A phenylalanine on a strand, with an isoleucine and a second phenylalanine nearby, marks a nonpolar patch among polar, charged loops. The site belongs to tRNA (guanine-N(7)-)-methyltransferase from Mycoplasmatota, the target of a 72-residue helical minibinder. However reasonable they look, the structures and binding effects described here are computed, not measured.

Target sequence: MRLRNNKNAKLELESCENVIKNFPFKVEKNSTLEIGMGKGQMLIELAQKNPQKIFVGIEKYPTVALIAAKKAKKLELNNFFIIVDDVENALDFFEGTFDLIWLTFSDPWPKKRHYKRRLTYEKFLKIYSKILSENGLIKLKTDNDDFFQWTLESLEKNGLNIINKTSDLEKSEFAKDNVKTSYEQKFVSLGKNINFVEFSFKK

Starting binder: SESERLIAEMRRLQEVVRNEDAYGLLYVAIVHLRQAVANGAGPAEIRELEAKVRALIVQVRAQMRRDRAARQ

Backbone model:
Amino acid sequence: MRLRNNKNAKLELESCENVIKNFPFKVEKNSTLEIGMGKGQMLIELAQKNPQKIFVGIEKYPTVALIAAKKAKKLELNNFFIIVDDVENALDFFEGTFDLIWLTFSDPWPKKRHYKRRLTYEKFLKIYSKILSENGLIKLKTDNDDFFQWTLESLEKNGLNIINKTSDLEKSEFAKDNVKTSYEQKFVSLGKNINFVEFSFKK
Amino acid sequence: SESERLIAEMRRLQEVVRNEDAYGLLYVAIVHLRQAVANGAGPAEIRELEAKVRALIVQVRAQMRRDRAARQ
Repeated sequence: MRLRNNKNAKLELESCENVIKNFPFKVEKNSTLEIGMGKGQMLIELAQKNPQKIFVGIEKYPTVALIAAKKAKKLELNNFFIIVDDVENALDFFEGTFDLIWLTFSDPWPKKRHYKRRLTYEKFLKIYSKILSENGLIKLKTDNDDFFQWTLESLEKNGLNIINKTSDLEKSEFAKDNVKTSYEQKFVSLGKNINFVEFSFKK
Repeated sequence: SESERLIAEMRRLQEVVRNEDAYGLLYVAIVHLRQAVANGAGPAEIRELEAKVRALIVQVRAQMRRDRAARQ
């Protein structure tokens, strides 16, 4: 069932207007990347609100990416694009750099043997350093407290500049500009906190 | 081709334009045109996107002239 649906999604994605099929994709000023965009709920809303900016989402699962692609087509977005691939290959995707990278609700990989899969592990931080502009920012939000704490330690260990952080995004000064997913809205409605960090490579 | 000419013109403007809103709309239109060409869009669609890019180039140049004239 899942393998059959994945094969069908890959075929449909080949004809989607918003899916990038020719690499490298040229990135210039005022561009935002989301890694692990899921169904694209946050990034699509950002693209609608900011018609003068370019938004690119990476989602490795074809069945999930297809949901975003269909929504983008229905909304007739011309500033939102999808890469269906693993972020591990990101150095092959782009010519240029992004001003903003979002890491939203990425897998926390709670078992220690899997920590190298976390998107804030040093391997991935090195990738981000190559695709983020000199003055660019990375924003992360997660509902997992252990992953968040480990992430802060990983950022410090790797010499990144932590600009802002909070263990309660909803009650922080950053809530005003935060675009919530339906998952995020449900999580907050149950009285649970969202962790947030903003960081860069600039000292 | 006309698409290639318009992309080259956008790149020249990119080096001198610092007004993010005016340039941003042109940049989005160029990315849309570039993606449509890469996807093999038909001639009518390409012509429509090229016309939009040409209009936006005119708007960016007009904004640059206004910005220069406003300096004291």

Each variant is compared with the reference, the best design so far, beginning with this starting binder. Substitutions are always in the binder.

What happens when E20A and V28A shorten two side chains on helix 2?

Prediction: The effect on binding is negative. Binder E20 only grazes target N30, whereas V28 nestles among target Q52, K53, I54, N78 and N79. The variant has no reliable placement. Lost valine packing is the likelier cause, though the pair cannot be separated here.

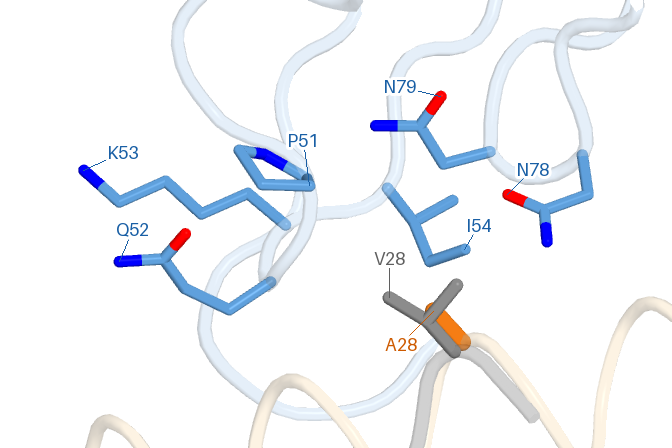
V28A overlaid on the reference pose near target Q52, I54 and N79, with the old side chain gray, the new one orange and target residues blue. Each close-up shows one of several predicted models, with close polar atoms joined by dashes; the text follows the consensus of the predictions, so the two can differ.

How does A38L, further along helix 2, fare?

Prediction: It strengthens binding, and L38 enters the reference. Both side chains rest against target N22, but leucine probably covers it better. Nearby, binder Q35 trades a hydrogen bond to the target's V19 backbone for contact with F25.

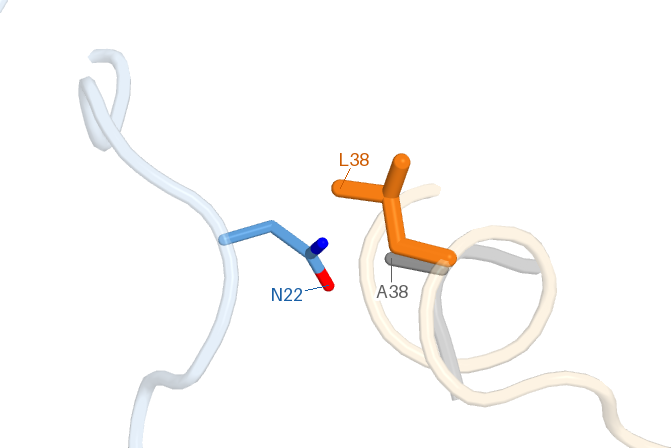
A38L beside target N22.

What about Y27S on helix 2 with A41L in the following loop?

Prediction: The effect is large and positive, and both are carried forward. Tyrosine touches target E28 and I54 and hydrogen-bonds to the E28 backbone; serine stays against E28 and bonds to its side chain. Leucine reaches target E17, where alanine had no steady partner. Binder V31 also gains contact with E28, and binder N39 bonds to the E17 backbone. Either substitution could account for the gain.

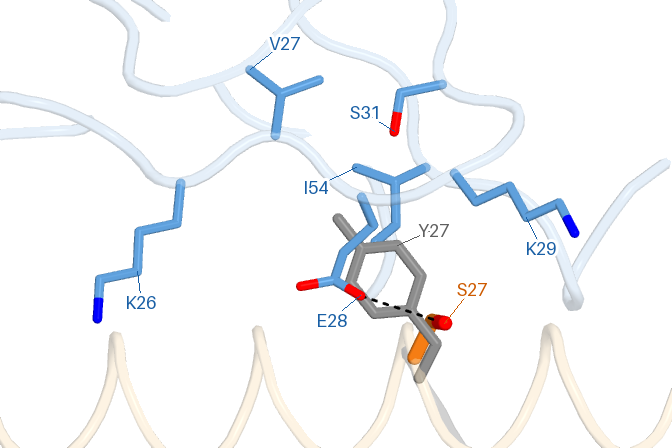
Y27S with target E28, S31 and I54.

What does L41D do in that loop?

Prediction: It severely weakens binding. Leucine lies against target E17, while the aspartate variant finds no dependable pose. Repulsion between two carboxylates is a reasonable explanation.

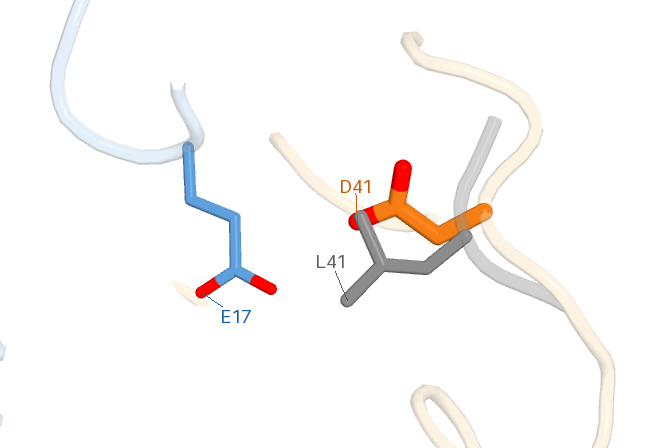
L41D overlaid on the reference pose beside target E17.

How does lengthening an acid on helix 2, D21E, play out?

Prediction: It is tolerated, leaving binding about the same. Glutamate settles against target Q52, which aspartate only brushes, but the added contact brings no clear benefit. The reference keeps D21.

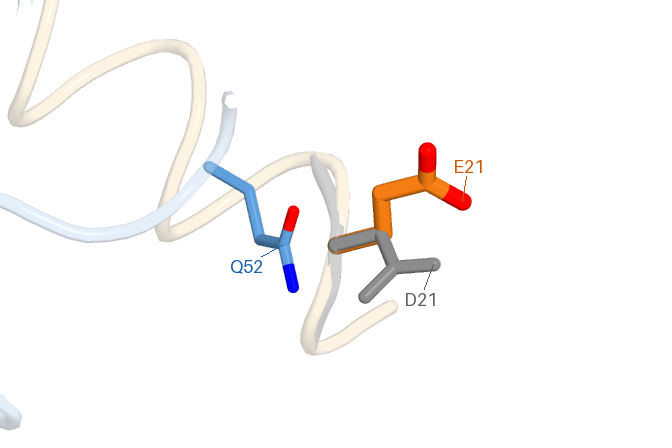
D21E beside target Q52.

What if helix 2 takes on two acids, S27E and V28D?

Prediction: The pair is highly damaging. No convincing complex forms in the model. Glutamate replaces a serine bonded to the acidic target E28, and aspartate brings charge to the valine's seat against target I54. Repulsion and the cost of stripping water from a charge may both contribute.

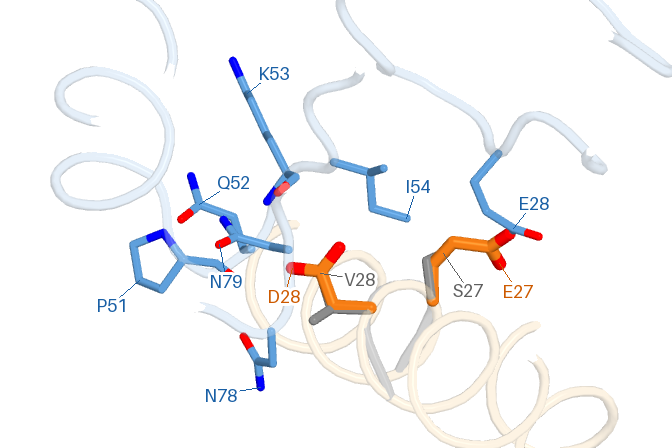
S27E and V28D overlaid on the reference pose near target E28, I54 and N79.

What follows from G24L and R34Y, both on helix 2?

Prediction: Binding is much weaker. Glycine hardly meets target Q52, whereas leucine presses against K29, N30 and Q52. Tyrosine removes a positive charge near target K26 but finds no lasting partner. Leucine may crowd a close approach between the chains, so more contact need not mean a better fit.

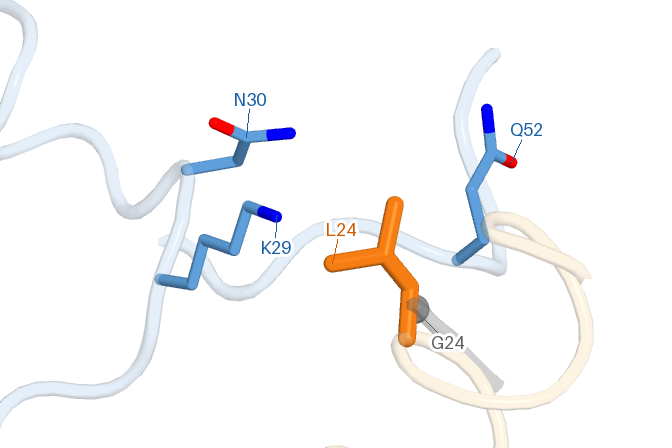
G24L among target K29, N30 and Q52.

How do the neighboring substitutions L38V and N39H fare?

Prediction: Their effect is strongly negative. Valine keeps target N22 and adds K21. Histidine touches target E17 and K21, bonding to the backbone of V19 where asparagine used that of E17. Binder Q35 gains backbone hydrogen bonds but leaves target F25, and binder L41 leaves E17. Those packing losses may outweigh the additions.

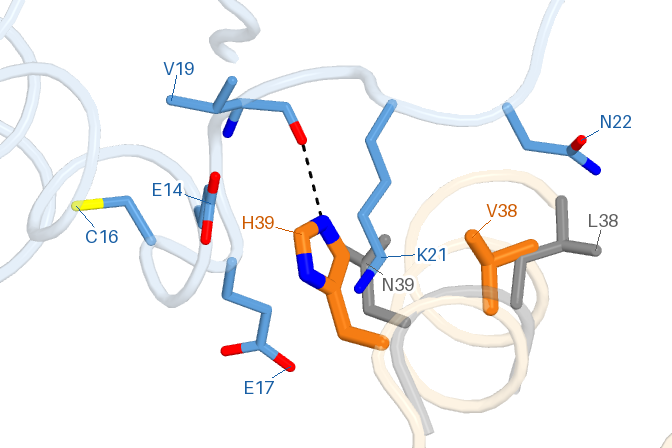
L38V and N39H near target E17, V19, K21 and N22.

What about L25E together with H32S on helix 2?

Prediction: Binding weakens sharply. In the reference, L25 leans on target Q52 and H32 on target N78; the variant cannot be placed with confidence. One substitution adds charge and the other removes a ring, and either could disrupt packing.

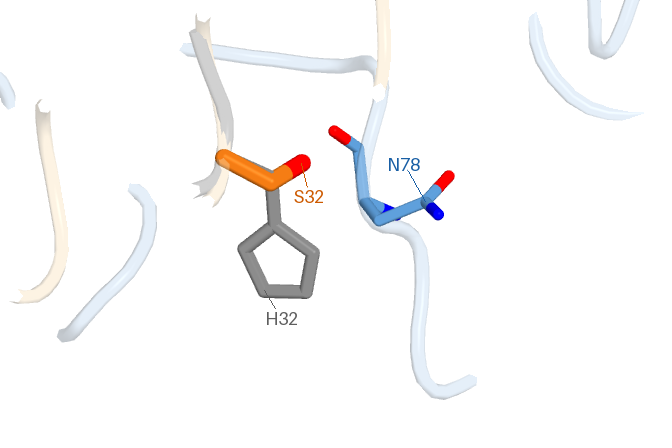
H32S overlaid on the reference pose beside target N78.

What does a positive charge in the loop, L41K, do?

Prediction: The effect is roughly neutral, and L41 stays. Lysine preserves leucine's contact with target E17 and adds a salt bridge. Its long hydrocarbon stem probably stands in for leucine, while competition from water may limit the value of the charge pair.

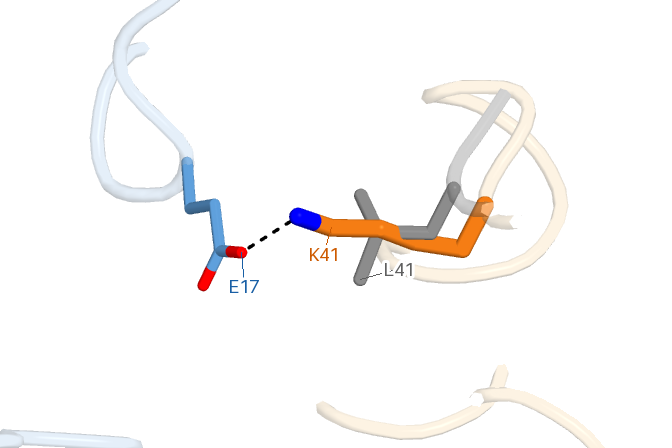
L41K beside target E17.

And removing a charge from helix 2 with R34Q?

Prediction: Binding is essentially unchanged, so R34 remains. Arginine sits near the similarly charged target K26, while glutamine has no consistent contact. Binder R11 now approaches K26, possibly offsetting any relief.

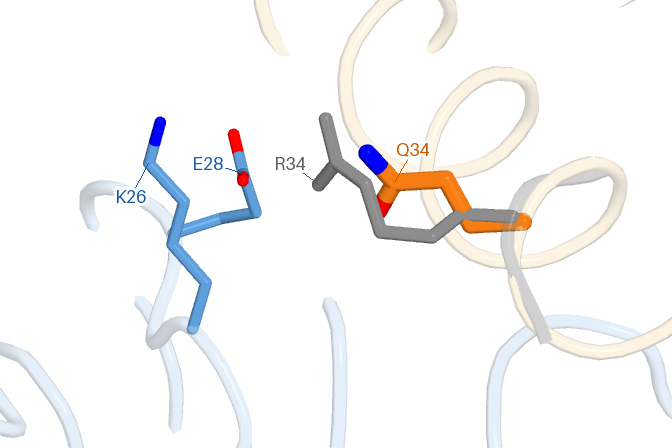
R34Q near target K26 and E28.

How does V28S fare on its own?

Prediction: It is very damaging. Serine hydrogen-bonds to the target's P51 backbone and retains N79, but gives up valine's contacts with Q52, K53, I54 and N78. A hydrogen bond seems a poor replacement for nonpolar bulk here, consistent with the earlier alanine and aspartate variants.

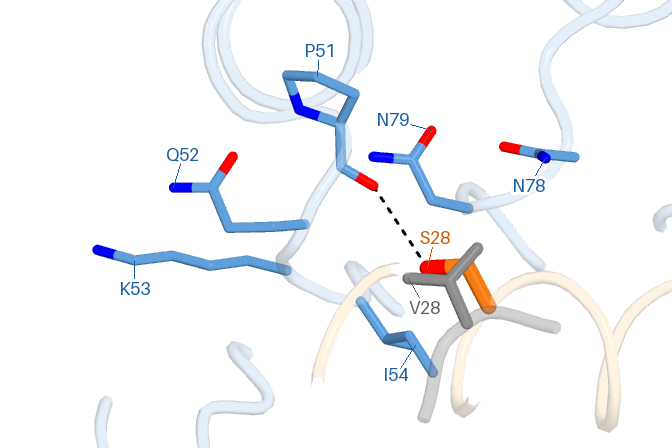
V28S among target P51, Q52, I54, N78 and N79.

What happens when G24A and S27Q enlarge two small residues on helix 2?

Prediction: There is a large loss in binding. Alanine meets target Q52 more fully than glycine, and glutamine keeps serine's hydrogen bond and contact with target E28. However, binder Y23 loses target K29, and binder V31 loses E28. Extra bulk at either position may shift the helix.

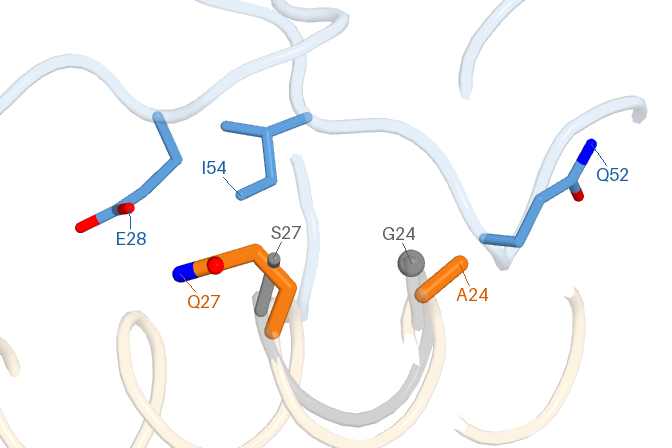
G24A and S27Q with target E28, Q52 and I54.

What if G24L is paired with R11K on helix 1?

Prediction: The combination greatly weakens binding. Lysine fails to keep arginine's salt bridge to target E28, while leucine lies against target N30 and Q52. Every variant replacing G24 ranks far lower, suggesting a need for glycine, but each carries a second substitution.

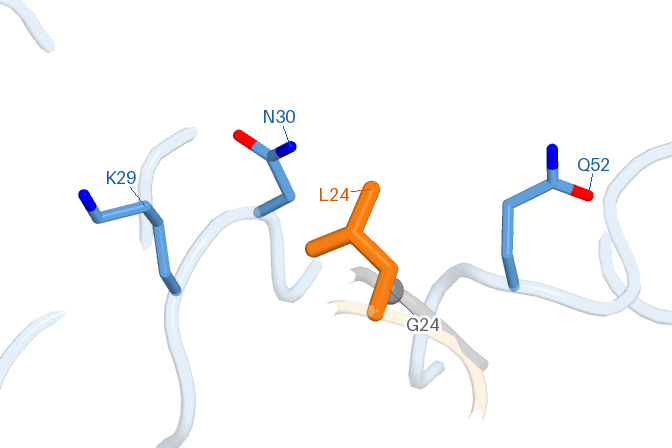
G24L near target K29, N30 and Q52.

How does the more hydrophobic Q35M behave on helix 2?

Prediction: It is tolerated without clear gain, and Q35 is retained. Methionine keeps glutamine's contacts with target F25 and F81 and adds I20. Reaching the aromatic rings may matter more than the polarity of the side chain's tip.

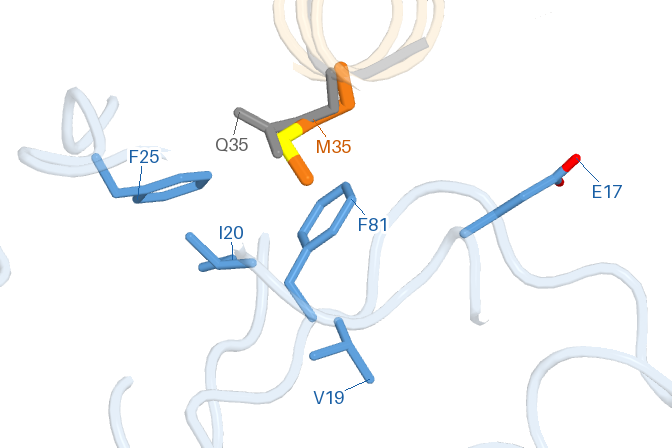
Q35M with target I20, F25 and F81.

What does L25D do by itself?

Prediction: The effect is heavily negative. With the leucine that rests on target Q52 replaced, no trustworthy pose emerges. Together with the L25E variant, this suggests that a nonpolar side chain suits this position better than an acid, even against a polar partner.

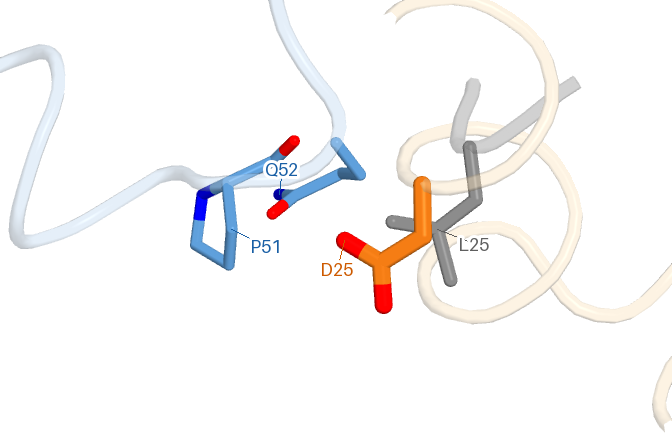
L25D overlaid on the reference pose near target P51 and Q52.

What comes of reversing a charge on helix 3 with E45R?

Prediction: It is advantageous and joins the reference. Glutamate puts a negative charge near target E17, whereas arginine forms a salt bridge with it. Binder H32 also gains a hydrogen bond to E17, and binder N39 one to the target's V19 backbone. Turning repulsion into attraction probably explains the improvement.

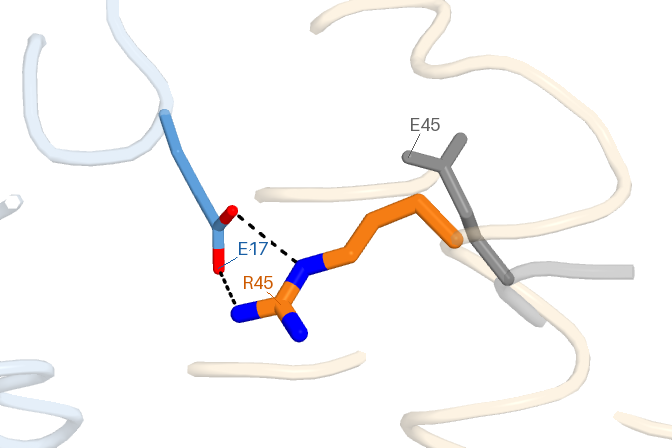
E45R beside target E17.

The best design overall combines Y27S, A38L, A41L and E45R. It has a confidently modelled interface and is predicted to bind far better than the start.

Final binder: SESERLIAEMRRLQEVVRNEDAYGLLSVAIVHLRQAVLNGLGPARIRELEAKVRALIVQVRAQMRRDRAARQ

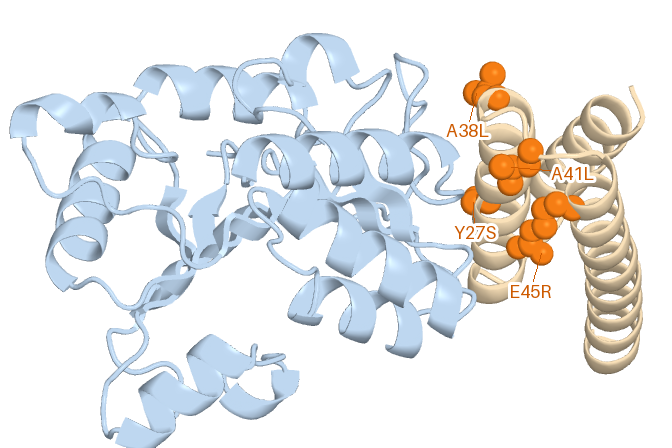
The final complex, with the target pale blue, the binder pale orange and side chains that differ from the start as orange spheres.

For this target, the predictions favor a binder whose helix 2 carries most of the interface. Binder V28 supplies compact nonpolar bulk against target I54 and the adjoining loops, with L25 against target Q52. Binder V31, never varied, meets target F25 and F81, as does either glutamine or methionine at position 35. Leucine is preferred to alanine at binder position 38, beside target N22. Small residues appear best at binder positions 24 and 27, though that evidence comes from paired substitutions.

Around this core, the predictions favor complementing the target's acids. Target E28 pairs with binder R11 and S27, while target E17 takes hydrogen bonds from H32 and N39, leucine or lysine at position 41, and arginine at 45. The choices to avoid are acids at binder positions 25, 41 and 45, and a smaller or polar replacement for V28.